# Interface edits in a nanobody against a bacterial XRE-family antidote protein

The target was a bacterial plasmid maintenance system antidote protein of the XRE family: MLMHTPPHPAEVIREDILPELGLSVTEAAKQLGVSRVTLSRLLNGKAGISADMAIRLHKWLGDDSPSPESWLHQQADYDLWQAMQKNIPEVTPAYTASPA

The starting binder was a 126-residue nanobody (VHH): EVQLVESGGGLVQPGGSLRLSCAASGRTSLIFRMAWYRQAPGKGRELVAGIKGNGSTNYADSVKGRFTISRDNAKNTLYLQMNSLRPEDTAVYYCVARRLSLLSSPGFYVRRIDYWGQGTLVTVSS

The site on the target comprised helical residues V12, D16, I17, E20, L21, L61, S70, W71 and Q74, together with nearby loops. In the starting design, CDR3 residues L102 and F108 covered a largely hydrophobic patch around target P66 and W71, while R99 and R112 formed salt bridges with target D64 and E20, respectively. From CDR1, L30 rested on target L61 and F32 on target E20 and L21.

All structures were computed, and every statement about binding is a prediction from the modeled interface rather than a measurement. Numbering is sequential along each chain and follows no antibody scheme.

## 1. L100R+S104L

The prediction for L100R+S104L was much worse binding than the starting design. In CDR3, L100 had lain against target E20, and S104 had grazed target S70 and Q74. Although arginine could in principle pair with E20, the candidate could not be placed reliably on the target, so no contacts explained the loss and neither edit could be singled out. Both were dropped.

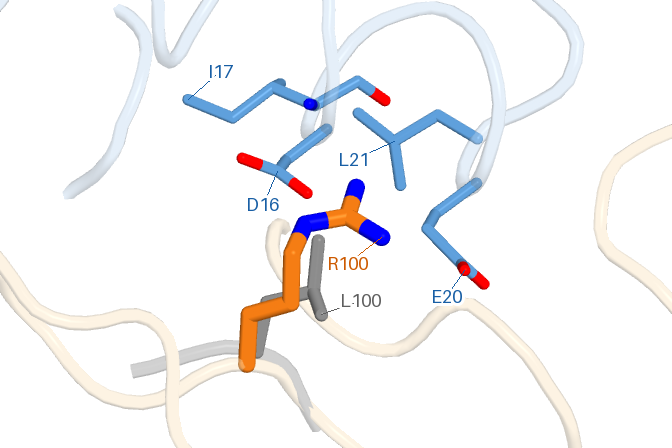
L100R laid onto the earlier pose, with the old side chain in gray, the new one in orange and target D16, I17, E20 and L21 in blue. Throughout, dashed lines are the polar contacts of just the one model drawn; the description keeps to bonds found in a majority of the models.

## 2. L102I

With L102I, predicted binding improved over the running best. Leucine at this CDR3 position had contacted target I17, P66 and W71. Isoleucine kept the first two, and binder R27 gained a salt bridge with target D64. Moving the side-chain branch nearer the backbone preserved hydrophobicity and may have let the binder settle more favorably. The edit was carried forward.

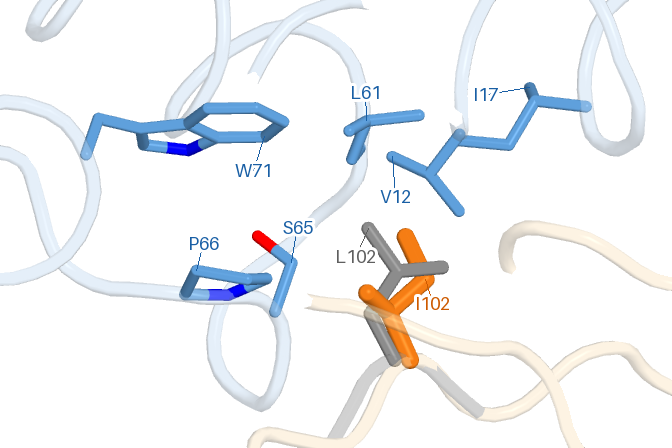
L102I among target V12, I17, L61, S65, P66 and W71.

## 3. F32Y+P106F

The affinity of F32Y+P106F was estimated to be lower than that of the running best. In CDR1, Y32 kept the contacts with target E20 and L21 and added a hydrogen bond to E20. In CDR3, the backbone of P106 had hydrogen-bonded to target Q74, whereas F106 made no lasting contact. That loss may have outweighed the new bond, although the larger residue at 32 could also have contributed. Neither edit was kept.

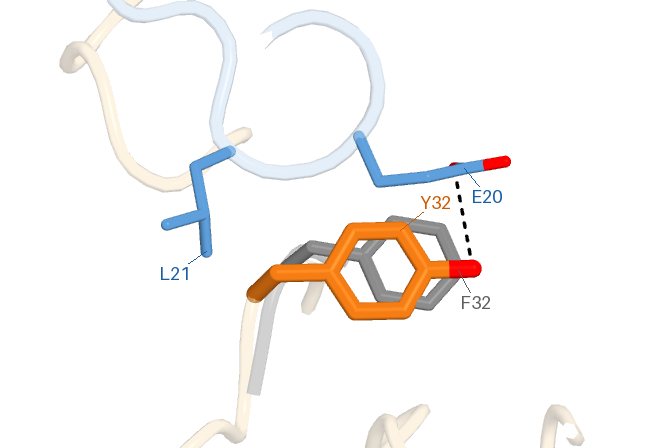
F32Y beside target E20 and L21.

## 4. S29F+F108L

For S29F+F108L, the likely result was much worse binding. CDR1 residue S29 had only brushed target L61, but CDR3 residue F108 had spanned target V12, P66, S70, W71 and Q74. The candidate had no dependable modeled arrangement. Loss of the broad aromatic ring was a plausible cause, but could not be separated from the added bulk at 29. The pair was discarded.

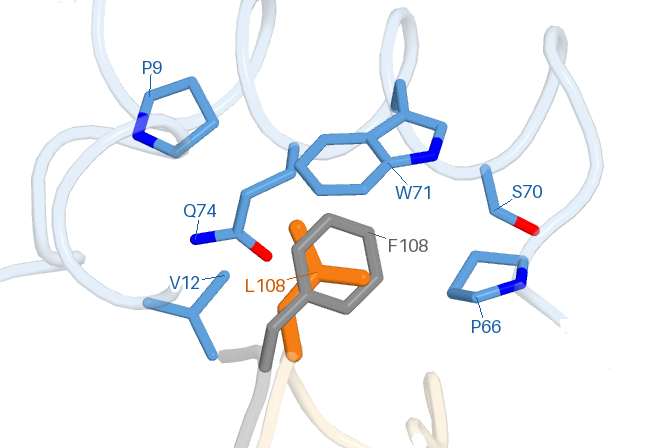
F108L with target P9, V12, P66, S70, W71 and Q74.

## 5. S29N+G107Y

With S29N+G107Y, modeled binding improved over the running best. Both positions had made only marginal contact. N29 now hydrogen-bonded to the backbone of target L61, and Y107 in CDR3 lay against target P6 and P7. Asparagine extends a polar group farther than serine does, and proline rings make good partners for an aromatic face, so either edit could have helped. Both were carried forward.

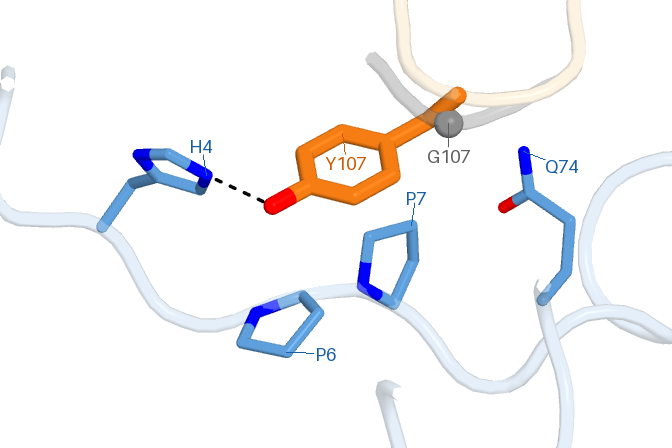
G107Y near target H4, P6, P7 and Q74.

## 6. Y107G

The affinity of the Y107G reversion was estimated to fall below that of the running best. Glycine gave up the packing on target P6 and P7, and binder S104 and P106 lost their hydrogen bonds to target Q74. Because N29 remained, this candidate isolated a contribution from the tyrosine, which appeared both to cover the prolines and to steady the neighboring stretch of CDR3. Y107 was retained.

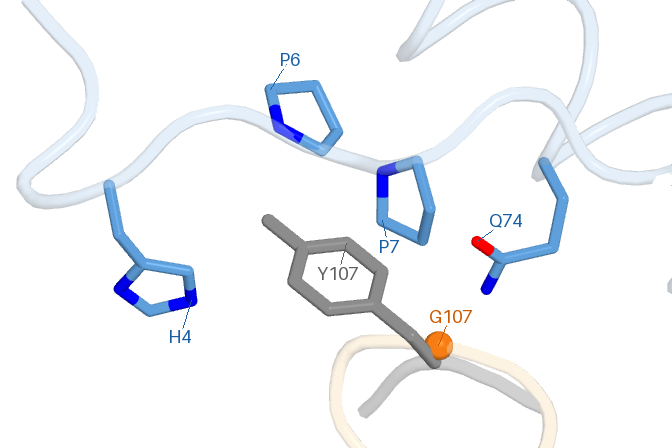
Y107G near target H4, P6, P7 and Q74.

## 7. F108G

The prediction for F108G was much worse binding. The phenylalanine had contacted target P9, V12, P66, S70, W71 and Q74, whereas glycine scarcely reached S70, and the binder sat differently on the target. This suggested that the side chain at 108 anchored CDR3 on the hydrophobic patch and helped set the binder's orientation. F108 stayed.

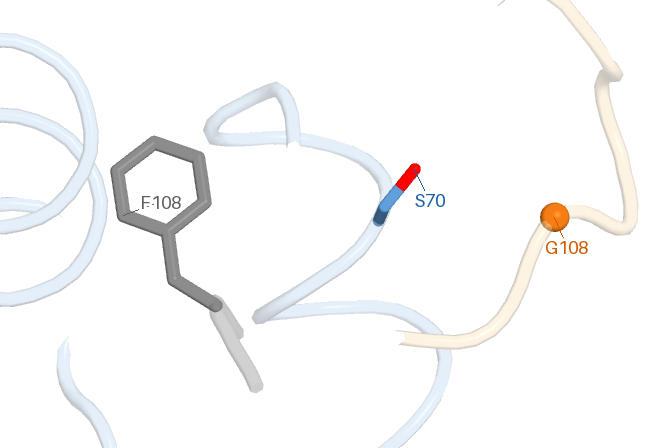
F108G beside target S70, with the old binder laid onto the new pose.

## 8. F32S

With F32S, predicted binding improved greatly over the running best. Serine contacted target E20, as phenylalanine had, and the differences lay elsewhere. Binder L100 gained packing on target I17, and I102 on target V12 and W71, while binder L30 lost contact with target L21. A small polar residue probably suited the acidic neighbor, and removing the ring from CDR1 may have let CDR3 seat more closely. This candidate became the running best.

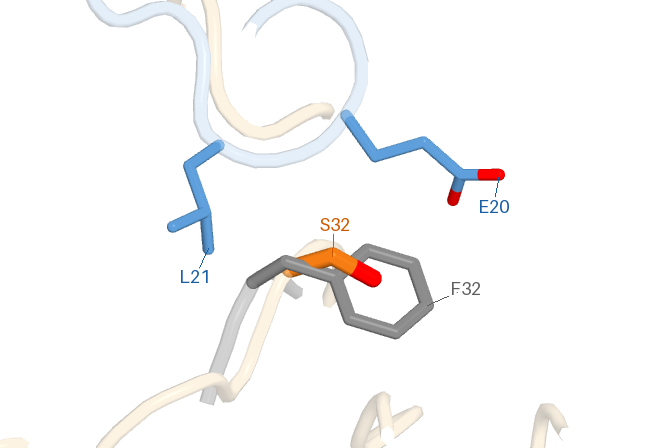
F32S beside target E20 and L21.

## 9. Y107G with S32 in place

The affinity of Y107G in this background was estimated to be lower than that of the running best. Here Y107 had covered target L2, P6 and P7 and hydrogen-bonded to the backbone of target H4, while glycine only skimmed P7 and Q74. Binder I102 left target W71 for L61 and a backbone hydrogen bond with D64. Binder R27 also lost its salt bridge to target D63, and L100 its contact with target I17. The new contacts apparently did not make up for these losses, and the tyrosine was kept.

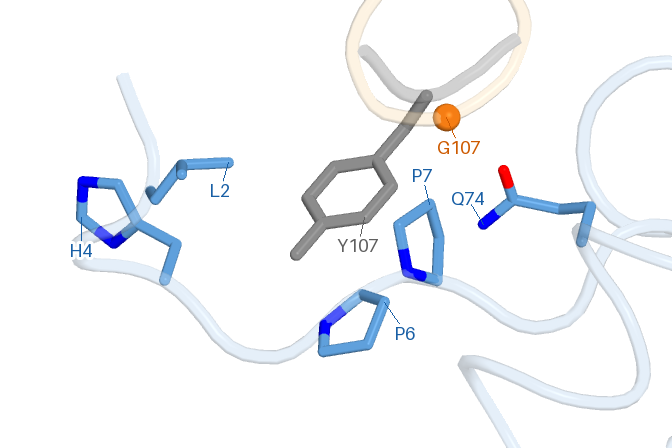
Y107G with target L2, H4, P6, P7 and Q74.

## 10. Y109L

For Y109L, the likely result was worse binding. Both residues at this CDR3 position made only glancing contact with target V12, so direct contacts did not explain the outcome. Binder R33 gained a salt bridge with target E20, but L100 lost target I17, and I102 exchanged target V12 and W71 for L61. Y109 may therefore have supported the shape of the loop, and it was left in place.

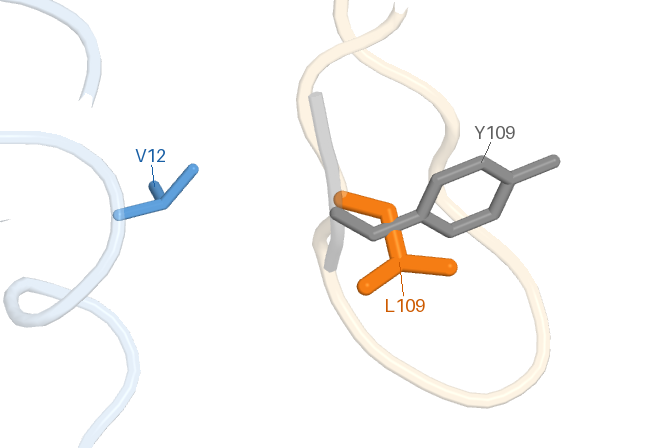
Y109L beside target V12.

## 11. S32R

With S32R, computed binding deteriorated sharply versus the running best. Despite its positive charge, arginine lost the contact that serine had made with target E20 and merely grazed L21. Binder R33 paired with E20 and N54 reached target G22, but I102 lost target V12 and W71, and Y107 lost target L2. Bulk at 32 again seemed to interfere with the seating of CDR3. The edit was dropped.

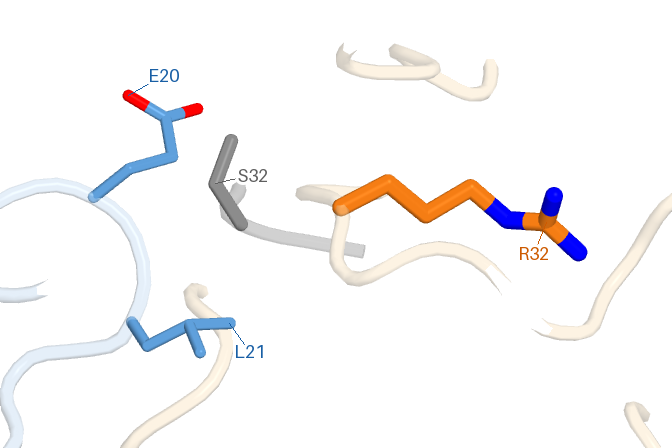
S32R beside target E20 and L21.

## 12. F108M

The affinity of F108M was estimated to be close to that of the running best. Methionine still covered target V12, P66, S70 and W71, lost P9, and made a backbone hydrogen bond to Q74. Binder L100 and I102 lost some packing, while I102, S104 and Y107 gained contacts with target L61, P66 and Q74, respectively. A long, flexible hydrophobic side chain thus seemed able to stand in for the ring. With no clear gain, F108 was retained.

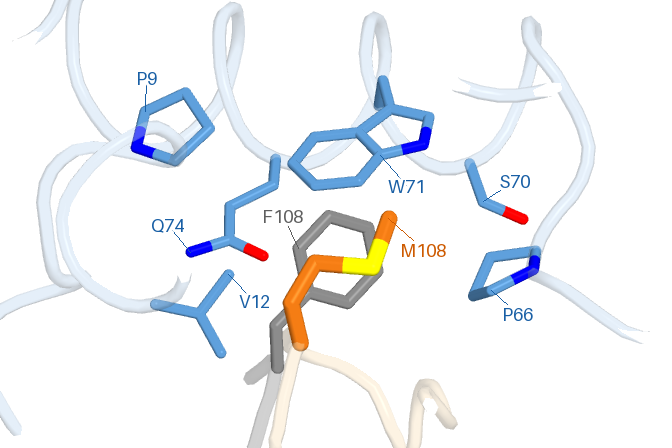
F108M with target P9, V12, P66, S70, W71 and Q74.

## 13. Y107A+F108W

The prediction for Y107A+F108W was worse binding. Alanine kept none of the tyrosine's contacts with the target's N-terminal loop. Tryptophan stayed on target P66, S70, W71 and Q74 and hydrogen-bonded to Q74, but lost P9 and V12. Binder S104 and P106 also lost their bonds to Q74. Given the earlier reversions, removing Y107 could have accounted for the decline, leaving the effect of tryptophan alone unresolved. Both edits were discarded.

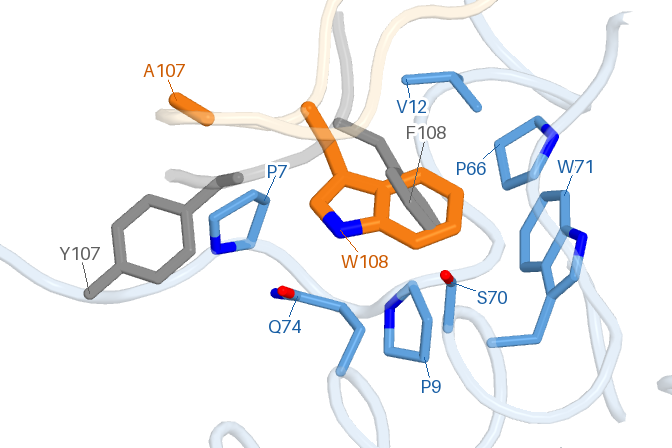
Y107A+F108W with target P7, P9, V12, P66, S70, W71 and Q74.

## 14. P106L

With P106L, modeled binding deteriorated versus the running best. The backbone hydrogen bond from position 106 to target Q74 disappeared, as did the bond from binder S104, and I102 shifted from target W71 to L61. Leucine itself hardly met the target. Proline restricts backbone rotation and probably held this part of CDR3 toward Q74, a reading that also fitted the candidate containing P106F. P106 was kept.

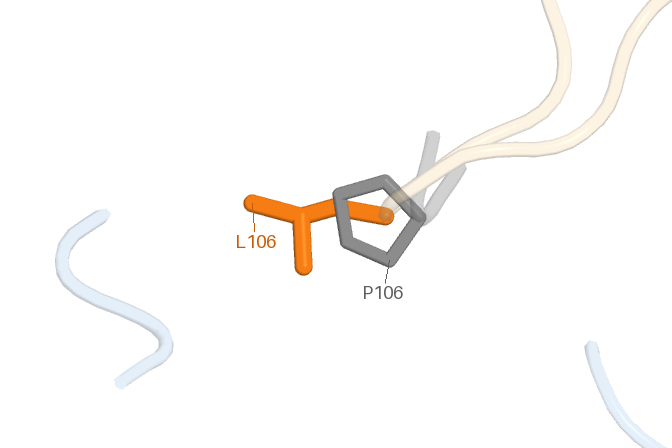
P106L, with no target residue near enough to be drawn.

## 15. G53D+Y107F

The affinity of G53D+Y107F was estimated to be far lower than that of the running best. G53 in CDR2 had sat at the edge of target E20, L21 and G22. Aspartate only brushed L21, and its charge may have been unfavorable near E20. F107 packed against target H4, P6 and P7 but lost L2 and the hydrogen bond to H4, consistent with removal of the hydroxyl. Binder R27, L100 and I102 lost contacts with target D63, I17 and V12, respectively. The two effects could not be separated, and neither edit was kept.

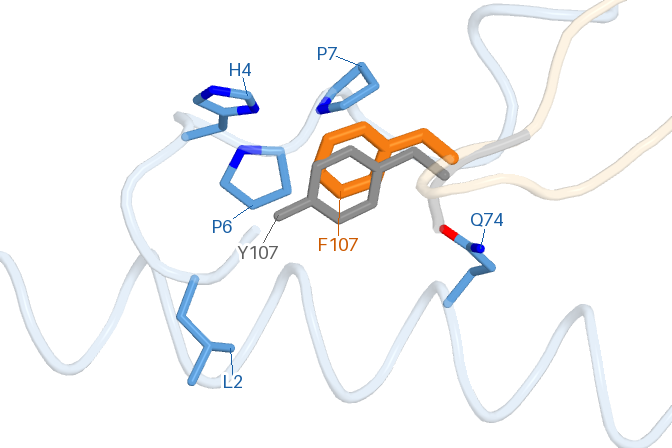
Y107F with target L2, H4, P6, P7 and Q74.

## 16. G53L

For G53L, the likely result was worse binding. Leucine packed against target L21, which glycine had only grazed. Binder N54 reached target G22, and N29 and R99 hydrogen-bonded to the backbone of target D63. However, binder R27 lost its salt bridge with D63 and its packing on target D64, and L100 lost target I17. Accommodating a side chain at 53 appeared to cost more elsewhere than it gained locally, and the edit was dropped.

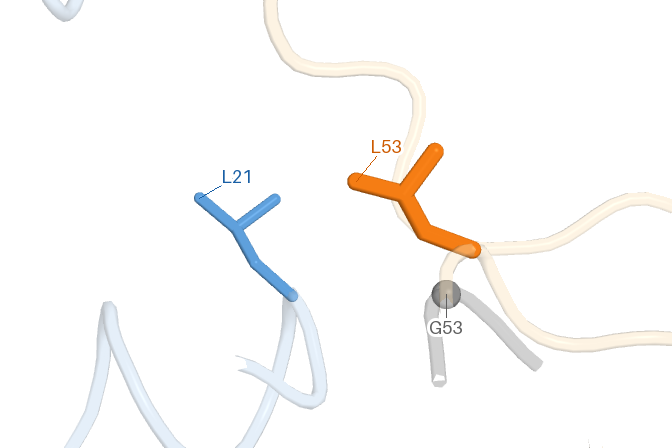
G53L beside target L21, with the old binder laid onto the new pose.

## The best design

The best design overall was candidate 8, which carried S29N+F32S+L102I+G107Y. Its interface was modeled with confidence, and it was predicted to bind far better than the starting nanobody.

Its sequence was: EVQLVESGGGLVQPGGSLRLSCAASGRTNLISRMAWYRQAPGKGRELVAGIKGNGSTNYADSVKGRFTISRDNAKNTLYLQMNSLRPEDTAVYYCVARRLSILSSPYFYVRRIDYWGQGTLVTVSS

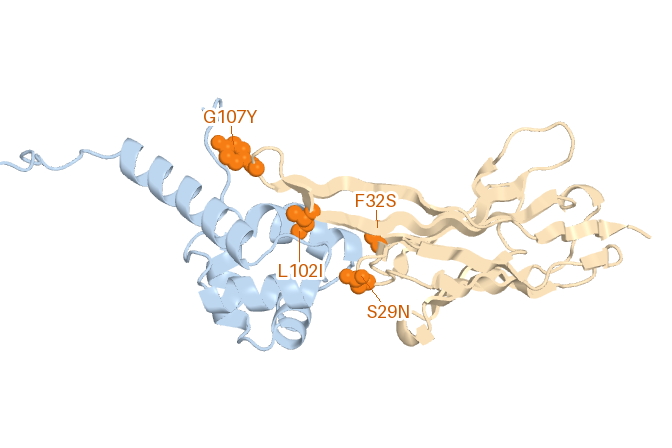
The final complex, with the target in pale blue, the binder in pale orange and the side chains that differ from the start as orange spheres.

## What the predictions favored

The predictions favored a binder whose CDR3 covered the hydrophobic surface formed by target V12, I17, P66 and W71. Binder position 108 called for a large hydrophobic side chain, with phenylalanine and methionine about equal, and isoleucine was preferred to leucine at 102. Tyrosine at 107 extended the interface onto the target's N-terminal loop, while proline at 106 and tyrosine at 109 appeared to maintain the shape of CDR3.

Around this core, binder R27, R99 and R112 paired with the acidic target residues D16, E20, D63 and D64, although these arginines were never edited. Binder N29 bonded to the backbone of target L61, but its benefit was not isolated. Facing target E20 and L21, small residues fared best: serine at 32 and glycine at 53.

The predictions argued against adding bulk at 32 or 53, removing the side chain at 107 or 108, and replacing P106 or Y109 with leucine. New peripheral contacts generally brought no predicted gain when binder L100 and I102 lost their packing on the central patch.